# Designing a minibinder for demethylrebeccamycin-D-glucose O-methyltransferase

The target is demethylrebeccamycin-D-glucose O-methyltransferase from Planctomycetota.

Target sequence: MLSRVLEPEVMDDASEALAYDEMDHAGINELFVNDFLSAGVAGQFVLDIGTGTARIPVLLCERDPHCCVMAIDAAVSMLEIARLNVAVGLMEHRIQLSQGDSKQLSFHPHFFDAVLSNSVLHHIPKPEAALVEAVRVLKPGGRIFMRDLVRPDSEAKVEALVLEHAAQEPEGNQQLLRQSLFAALTLAEIRELVAPLGFPESTVQMTSDRHWTWDARKPAE

Starting binder: MELSDEEKRRNRKFFKKAAEVIAKDATDEEFEKFIYGFDEDDEPLTDEELEEIRQKAKKLLEKLKKK

Computed backbone of the complex, before any changes:
Amino acid sequence: MLSRVLEPEVMDDASEALAYDEMDHAGINELFVNDFLSAGVAGQFVLDIGTGTARIPVLLCERDPHCCVMAIDAAVSMLEIARLNVAVGLMEHRIQLSQGDSKQLSFHPHFFDAVLSNSVLHHIPKPEAALVEAVRVLKPGGRIFMRDLVRPDSEAKVEALVLEHAAQEPEGNQQLLRQSLFAALTLAEIRELVAPLGFPESTVQMTSDRHWTWDARKPAE
Amino acid sequence: MELSDEEKRRNRKFFKKAAEVIAKDATDEEFEKFIYGFDEDDEPLTDEELEEIRQKAKKLLEKLKKK
């Protein structure tokens, strides 16, 4: 069983943000958006937590003609690139960017129809507060859809995943995936975090060889 | 898909509501830098204005890549 090894929570380097945005995430982002939309419509008002360079919000708005997205990230350098991606996508009427801390959101309770997050929780040392905030700002009956990497149970499994999924990447990008796998929660750990919030552990499932997904509806009041 | 003017105004009202909560302690610079496209009193951006902004954004991305 691997111990968790934390990463920095915030990317705050403009060159790293541009390099991140230039990486080919299209397949991963398409899977996220398609899986979200296949299980039901999010409603009108969506929050994307840890939006990075806003590729998922742009893609979501391309695929769902009615939603609008509030997209937040702690990293100014990521949001500077996100602003350009929103403009390139012609999404100024559909997407609003803001700096924000997922562990302490500014929004009132019951603000959004859906809360999304992809590849964010592994950056957070104590992710409990972020999950509490995501549930707080979500309307009753609203949808949570979160995905992140799973921490493997051995270093050999970490290396096997890096070889399978990042072999064609520069060594620096391979190291980023390795670090993210060590920083990730296990399936059991994320299930233990959602249960006290009133969600069945079964709403968190493996959705690839290396990802868990939390897909749930907030109980009606 | 193109939004109607009514849909654009509805989205701006929502974003204004969100921005007022966020901007409670933000400086004017922080507010304008990251809560952009928000001005409840302005007319919605036209398709021509959006395309102009898009072309400027494309050129900025190209410039950043050369560094």

All structures and effects on binding described here are computed predictions, not laboratory measurements.

## Step 1: Y36P

Binder loop residue Y36 rests against target R83 and L97, and its backbone hydrogen-bonds to target Q96. Would Y36P make the binder better?

Result: Probably, yes. Predicted binding improves, and this variant becomes the parent for the next step. P36 only grazes target E92, and binder K33 loses its salt bridge to target E80, while binder L64 gains target L18. Proline may help by restricting the loop's shape.

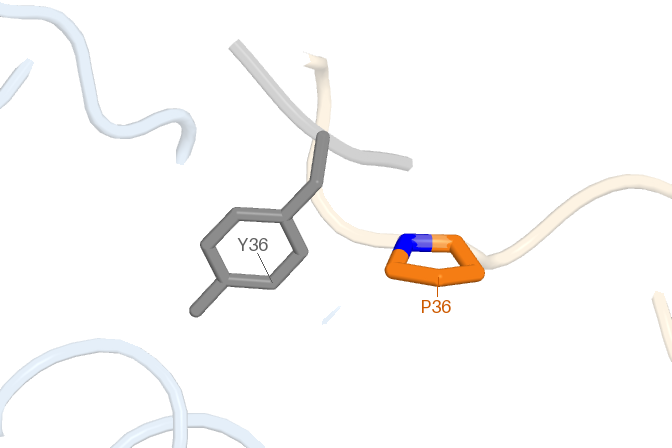
Y36P with the old binder overlaid on the new pose, the old side chain gray and the new orange; target residues, blue in close-ups, are too distant to appear. Each close-up shows one of several predicted models, with close polar atoms joined by dashes; some don't hold up in repeat predictions, and the text doesn't count them.

## Step 2: E30L, F38N, R54M

Binder E30 has no steady contact, and F38 touches target H93. On helix 3, R54 lies against target A87, V88 and L90, hydrogen-bonding to the V88 backbone. If we make E30L, F38N and R54M, do we lose affinity?

Result: Yes, predicted affinity falls sharply, and the parent stays. The variant cannot be placed reliably on the target, so no contacts explain the drop.

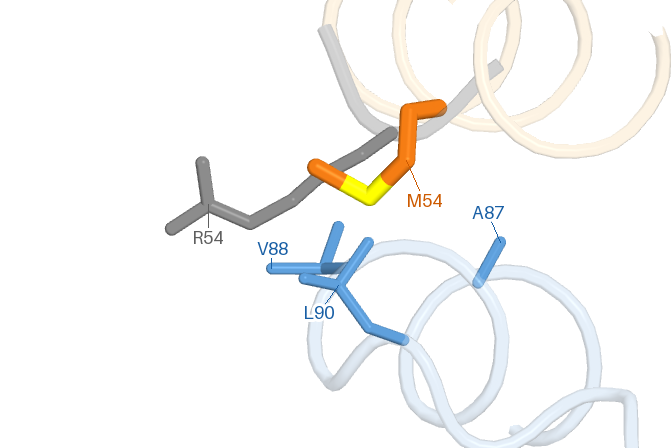
R54M beside target A87, V88 and L90.

## Step 3: V21P, I35V

Binder V21, on helix 1, touches target S106 and H108, while loop residue I35 meets target V86, E92 and L97. Where does the V21P, I35V variant land relative to the parent?

Result: Above it in the prediction, making it the new parent. P21 just brushes target S106, as V35 does target Q96, but binder F34 gains target R83 and binder P44 gains target H93. The benefit may lie in how neighboring residues settle.

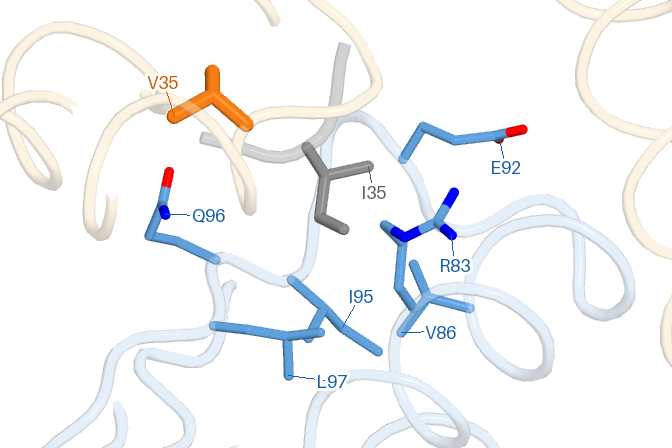
I35V with target R83, V86, E92, I95, Q96 and L97.

## Step 4: L3Q, P36K

In the binder's loops, L3 touches target R94 and P36 touches target E92. Is this binder improved by L3Q and P36K?

Result: It appears not; predicted binding worsens, and both are dropped. Q3 keeps target R94 and hydrogen-bonds to the backbone of target P65 and H66, but K36 finds no steady partner. Losing proline's rigidity may outweigh the added bonds.

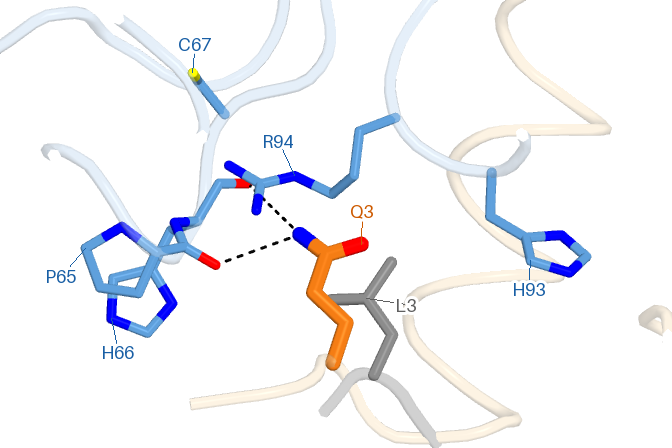
L3Q with target P65, H66, C67, H93 and R94.

## Step 5: F14M, A19L, I53R

On binder helix 1, F14 touches target F45 and A19 has no steady contact. On helix 3, I53 skims target A87. True or false: the F14M, A19L, I53R variant would outperform the parent.

Result: True, by a large predicted margin, and it becomes the parent. M14 keeps target F45, L19 reaches target M70 and Q96, and R53 forms a salt bridge with target E92. Binder F34 also gains a backbone-to-backbone hydrogen bond with target Q99. Added nonpolar contact and charge pairing both plausibly help, though their shares cannot be separated.

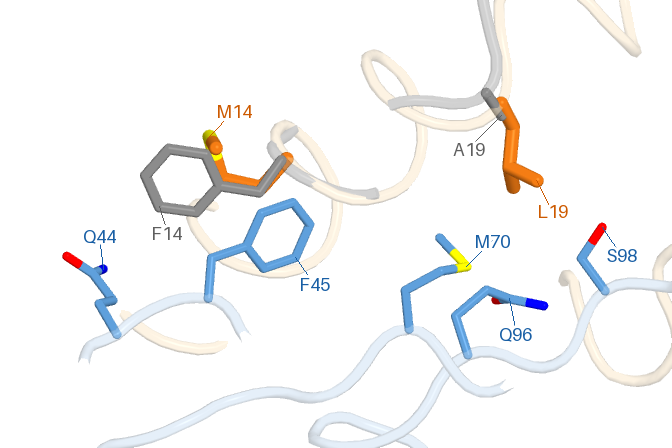
F14M and A19L with target Q44, F45, M70, Q96 and S98.

## Step 6: V35I

Binder V35 lightly contacts target Q96, L97 and S98. Could you tell me whether V35I tends to improve or spoil binding?

Result: It tends to spoil predicted binding, so valine stays. I35 only grazes target Q96, and binder F34 loses target V76 and its bond to target Q99. The extra carbon probably shifts the loop against the target's strand.

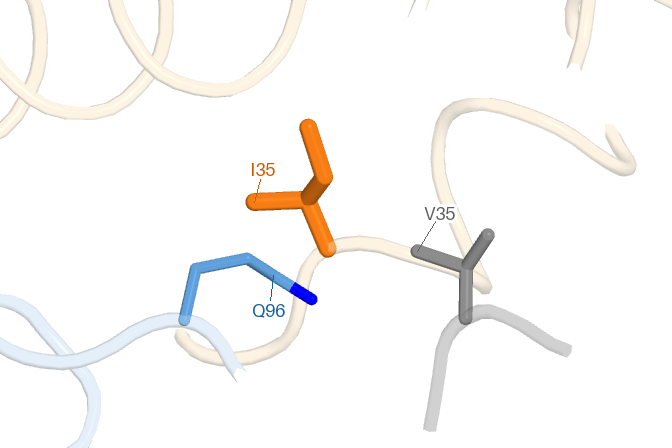
V35I near target Q96, with the old binder overlaid on the new pose.

## Step 7: M14L, P36Y

Binder M14 touches target F45. P36 now rests on target L97, its backbone hydrogen-bonded to target Q96. Would M14L and P36Y make the binder better?

Result: Probably not; the prediction looks worse, and neither is kept. L14 touches target Q44 and F45. Y36 adds target L79 and a backbone bond with target L97, while binder F34 loses target V76. The decline despite added contacts fits the preference for proline in step 1, although M14L may contribute.

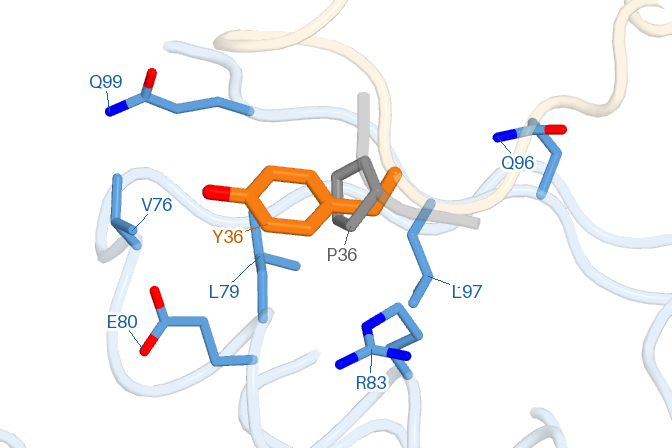
P36Y with target V76, L79, E80, R83, Q96, L97 and Q99.

## Step 8: K58T

Binder K58, on helix 3, leans on target V88. If we make K58T, do we lose affinity?

Result: No, predicted affinity is about the same, and the parent is retained. T58 hardly reaches target V88, suggesting that this contact matters little.

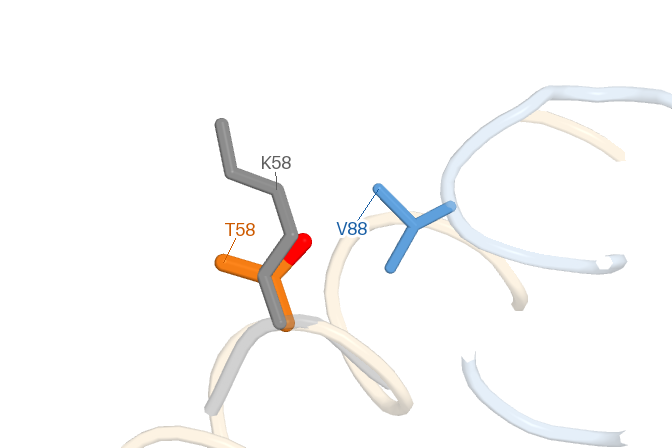
K58T beside target V88.

## Step 9: M14F, P44L, R54W

Binder M14 touches target F45, loop residue P44 brushes target H93, and R54 covers target A87, V88 and L90. Where does the M14F, P44L, R54W variant land relative to the parent?

Result: Below it in the prediction, so the parent stands. F14 adds target F111 and F112, and L44 still brushes target H93. W54 loses target A87, and binder L45 loses its hold on target H93. These losses may explain the decline, but no one substitution can be blamed.

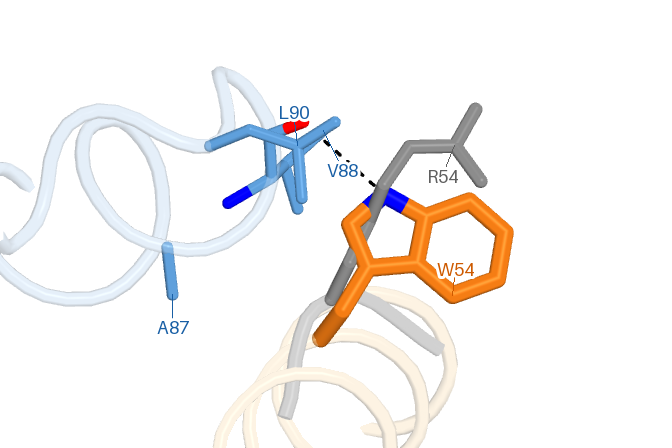
R54W with target A87, V88 and L90.

## Step 10: F15L, K33E

Binder F15, on helix 1, nestles among target F45, C68, V69, M70, R94, I95 and Q96. K33, on helix 2, touches target V76. Is this binder improved by F15L and K33E?

Result: It appears not; predicted binding worsens greatly, and both are discarded. L15 retains only target F45 and Q96, while E33 skims target Q96, L97 and S98. Leucine probably underfills the ring's site, though the charge reversal may also hurt.

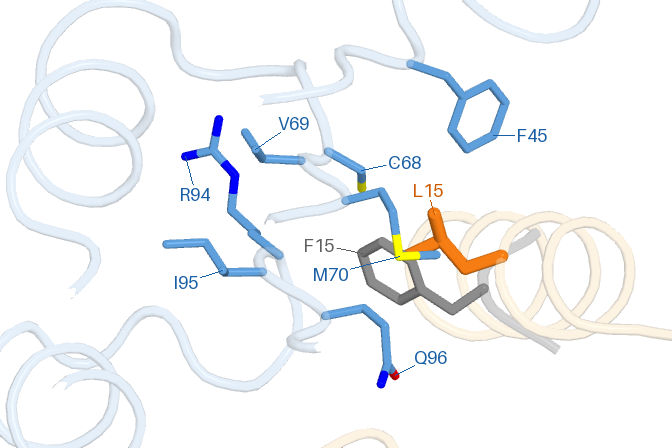
F15L among target F45, C68, V69, M70, R94, I95 and Q96.

## Step 11: F15Y, F34N

Binder F15 occupies that same site. F34, on helix 2, touches target V76 and Q99 and bonds to the latter's backbone. True or false: the F15Y, F34N variant would outperform the parent.

Result: False, it is predicted to do far worse, and the parent stays. Y15 hydrogen-bonds to the backbone of target V69, R94 and I95. N34 trades the old contacts for a backbone bond to target Q96. Burying a hydroxyl, removing the F34 ring, or both may cost more than these bonds repay.

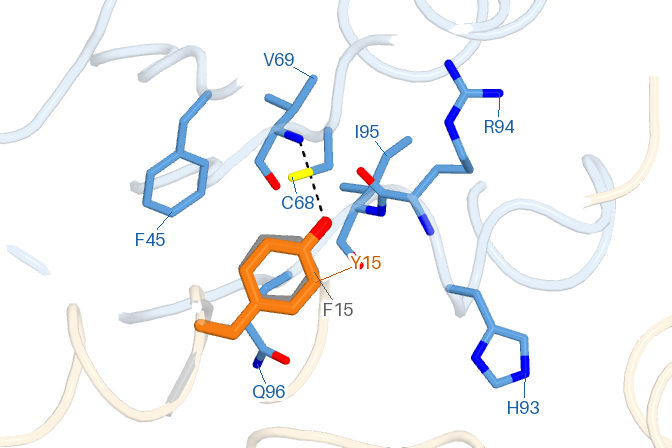
F15Y among target F45, C68, V69, H93, R94, I95 and Q96.

## Step 12: R10M, K33G, F38V

Binder R10, on helix 1, grazes target Q44, K33 touches target V76, and loop residue F38 meets target Q96. Could you tell me whether R10M, K33G and F38V tend to improve or spoil binding?

Result: They spoil predicted binding severely, and none is kept. No new residue makes steady contact, and binder F34 loses target V76 and Q99. Flexible glycine may loosen helix 2, though its effect is not isolated.

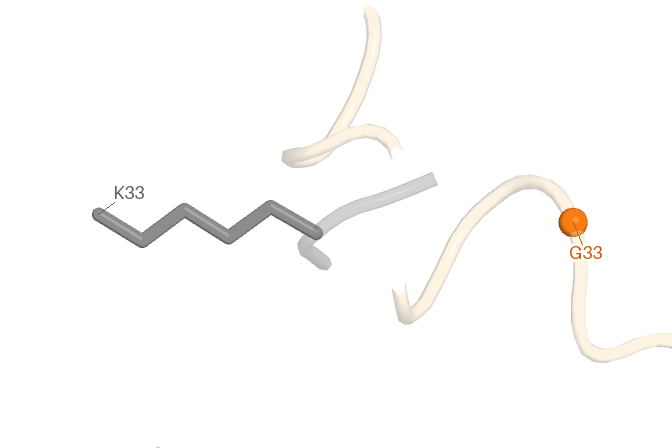
K33G with the old binder overlaid on the new pose and no target residue near enough to draw.

## Step 13: L61R

Binder L61, on helix 3, sits against target L84. Would L61R make the binder better?

Result: Probably not; the prediction looks far worse, so leucine stays. R61 keeps target L84, forms salt bridges with target D21 and E22, and hydrogen-bonds to target N85. It also approaches the positive target R55, and binder F34 loses target V76 and Q99. Repulsion and a shifted fit may outweigh the new pairings.

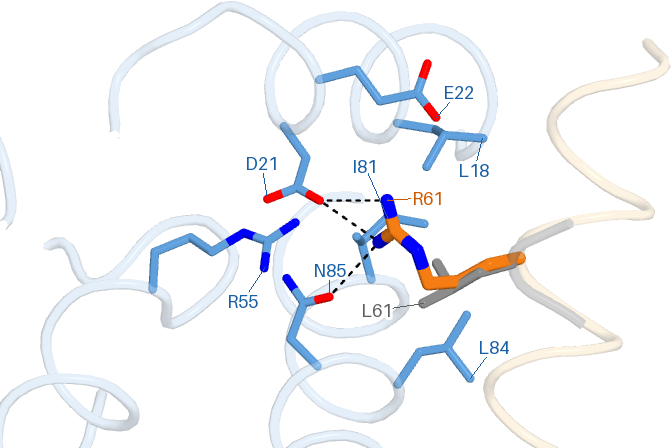
L61R with target L18, D21, E22, R55, I81, L84 and N85.

## Step 14: R53A, L61M

Binder R53 pairs with target E92, and L61 touches target L84. If we make R53A and L61M, do we lose affinity?

Result: Yes, predicted affinity falls steeply, and the parent remains. A53 only brushes target A87 and E92, while M61 touches target L84 and N85. The missing salt bridge is a plausible cause, but methionine may also fit less well.

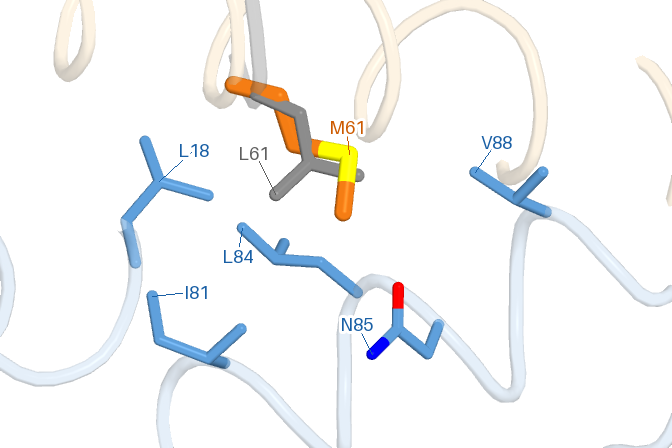
L61M with target L18, I81, L84, N85 and V88.

## Step 15: F15E

Binder F15 spans the target strands carrying F45, M70 and I95. Where does the F15E variant land relative to the parent?

Result: Far below it in the prediction, so phenylalanine stays. E15 touches only target Q96, and binder N11 loses its hydrogen bond to the backbone of target H93. This largely nonpolar site probably cannot compensate a carboxylate for leaving water.

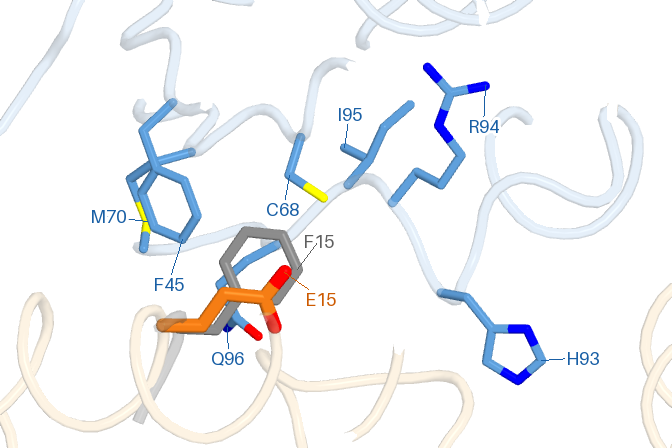
F15E among target F45, C68, M70, H93, R94, I95 and Q96.

## Step 16: R54P, K65N

On binder helix 3, R54 touches target A87, V88 and L90, and K65 touches target L18 and E22. Is this binder improved by R54P and K65N?

Result: It appears not; predicted binding is much weaker, and both are dropped. P54 loses the hydrogen bond to target V88, while N65 bonds to target E22 but loses target L18. Proline may also distort the helix.

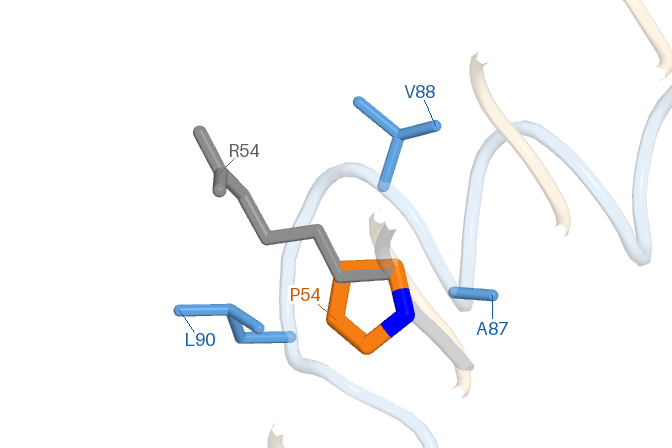
R54P beside target A87, V88 and L90.

## Step 17: L19F, F34A

Binder L19 touches target M70 and Q96, and F34 engages target V76 and Q99. True or false: the L19F, F34A variant would outperform the parent.

Result: False, it is predicted to fall far short, and the parent stays. F19 meets target M70, S98 and F107. A34 makes only a backbone bond to target S98, and binder P36 loses target Q96 and L97. Removing the F34 ring may unseat the loop, though bulk at position 19 could too.

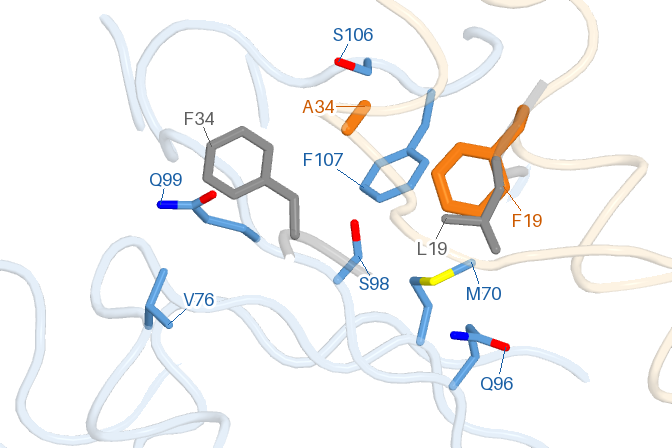
L19F and F34A with target M70, V76, Q96, S98, Q99, S106 and F107.

## What does this target want from a binder?

The best design comes from step 5 and carries F14M, A19L, V21P, I35V, Y36P and I53R. It is predicted to bind far better than the start, with a confidently modelled interface.

Final binder: MELSDEEKRRNRKMFKKALEPIAKDATDEEFEKFVPGFDEDDEPLTDEELEERRQKAKKLLEKLKKK

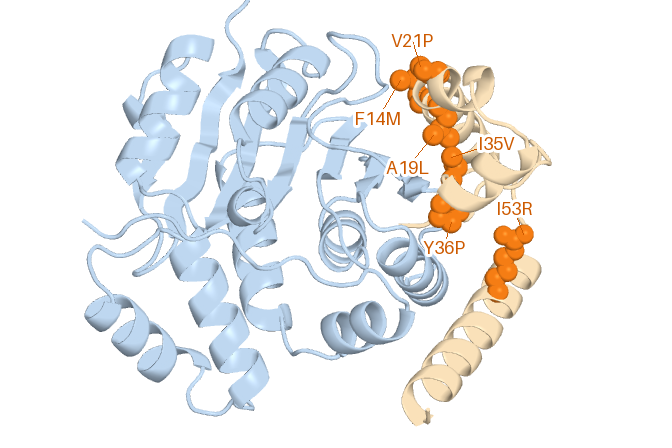
The final complex, with the target pale blue, the binder pale orange and side chains changed from the start as orange spheres.

On binder helix 1, the predictions favor nonpolar side chains against the target's strands: phenylalanine at 15, flanked by M14 and L19. Around helix 2, they favor aromatic F34 against target V76 and Q99, followed by compact V35 and rigid P36. On helix 3, they favor R53 pairing with target E92, R54 bonding to the backbone of target V88, and L61 against target L84, while position 58 tolerates threonine. The evidence is most direct at binder positions 15, 35, 36, 58 and 61, each changed alone.

The predictions disfavor glutamate at binder position 15, arginine at 61 and isoleucine at 35. Combined substitutions also argue against shrinking F15 or F34, replacing R53 or R54, and putting glycine at 33. Extra hydrogen bonds or salt bridges alone do not ensure better predicted binding, especially when F34 loses its contacts.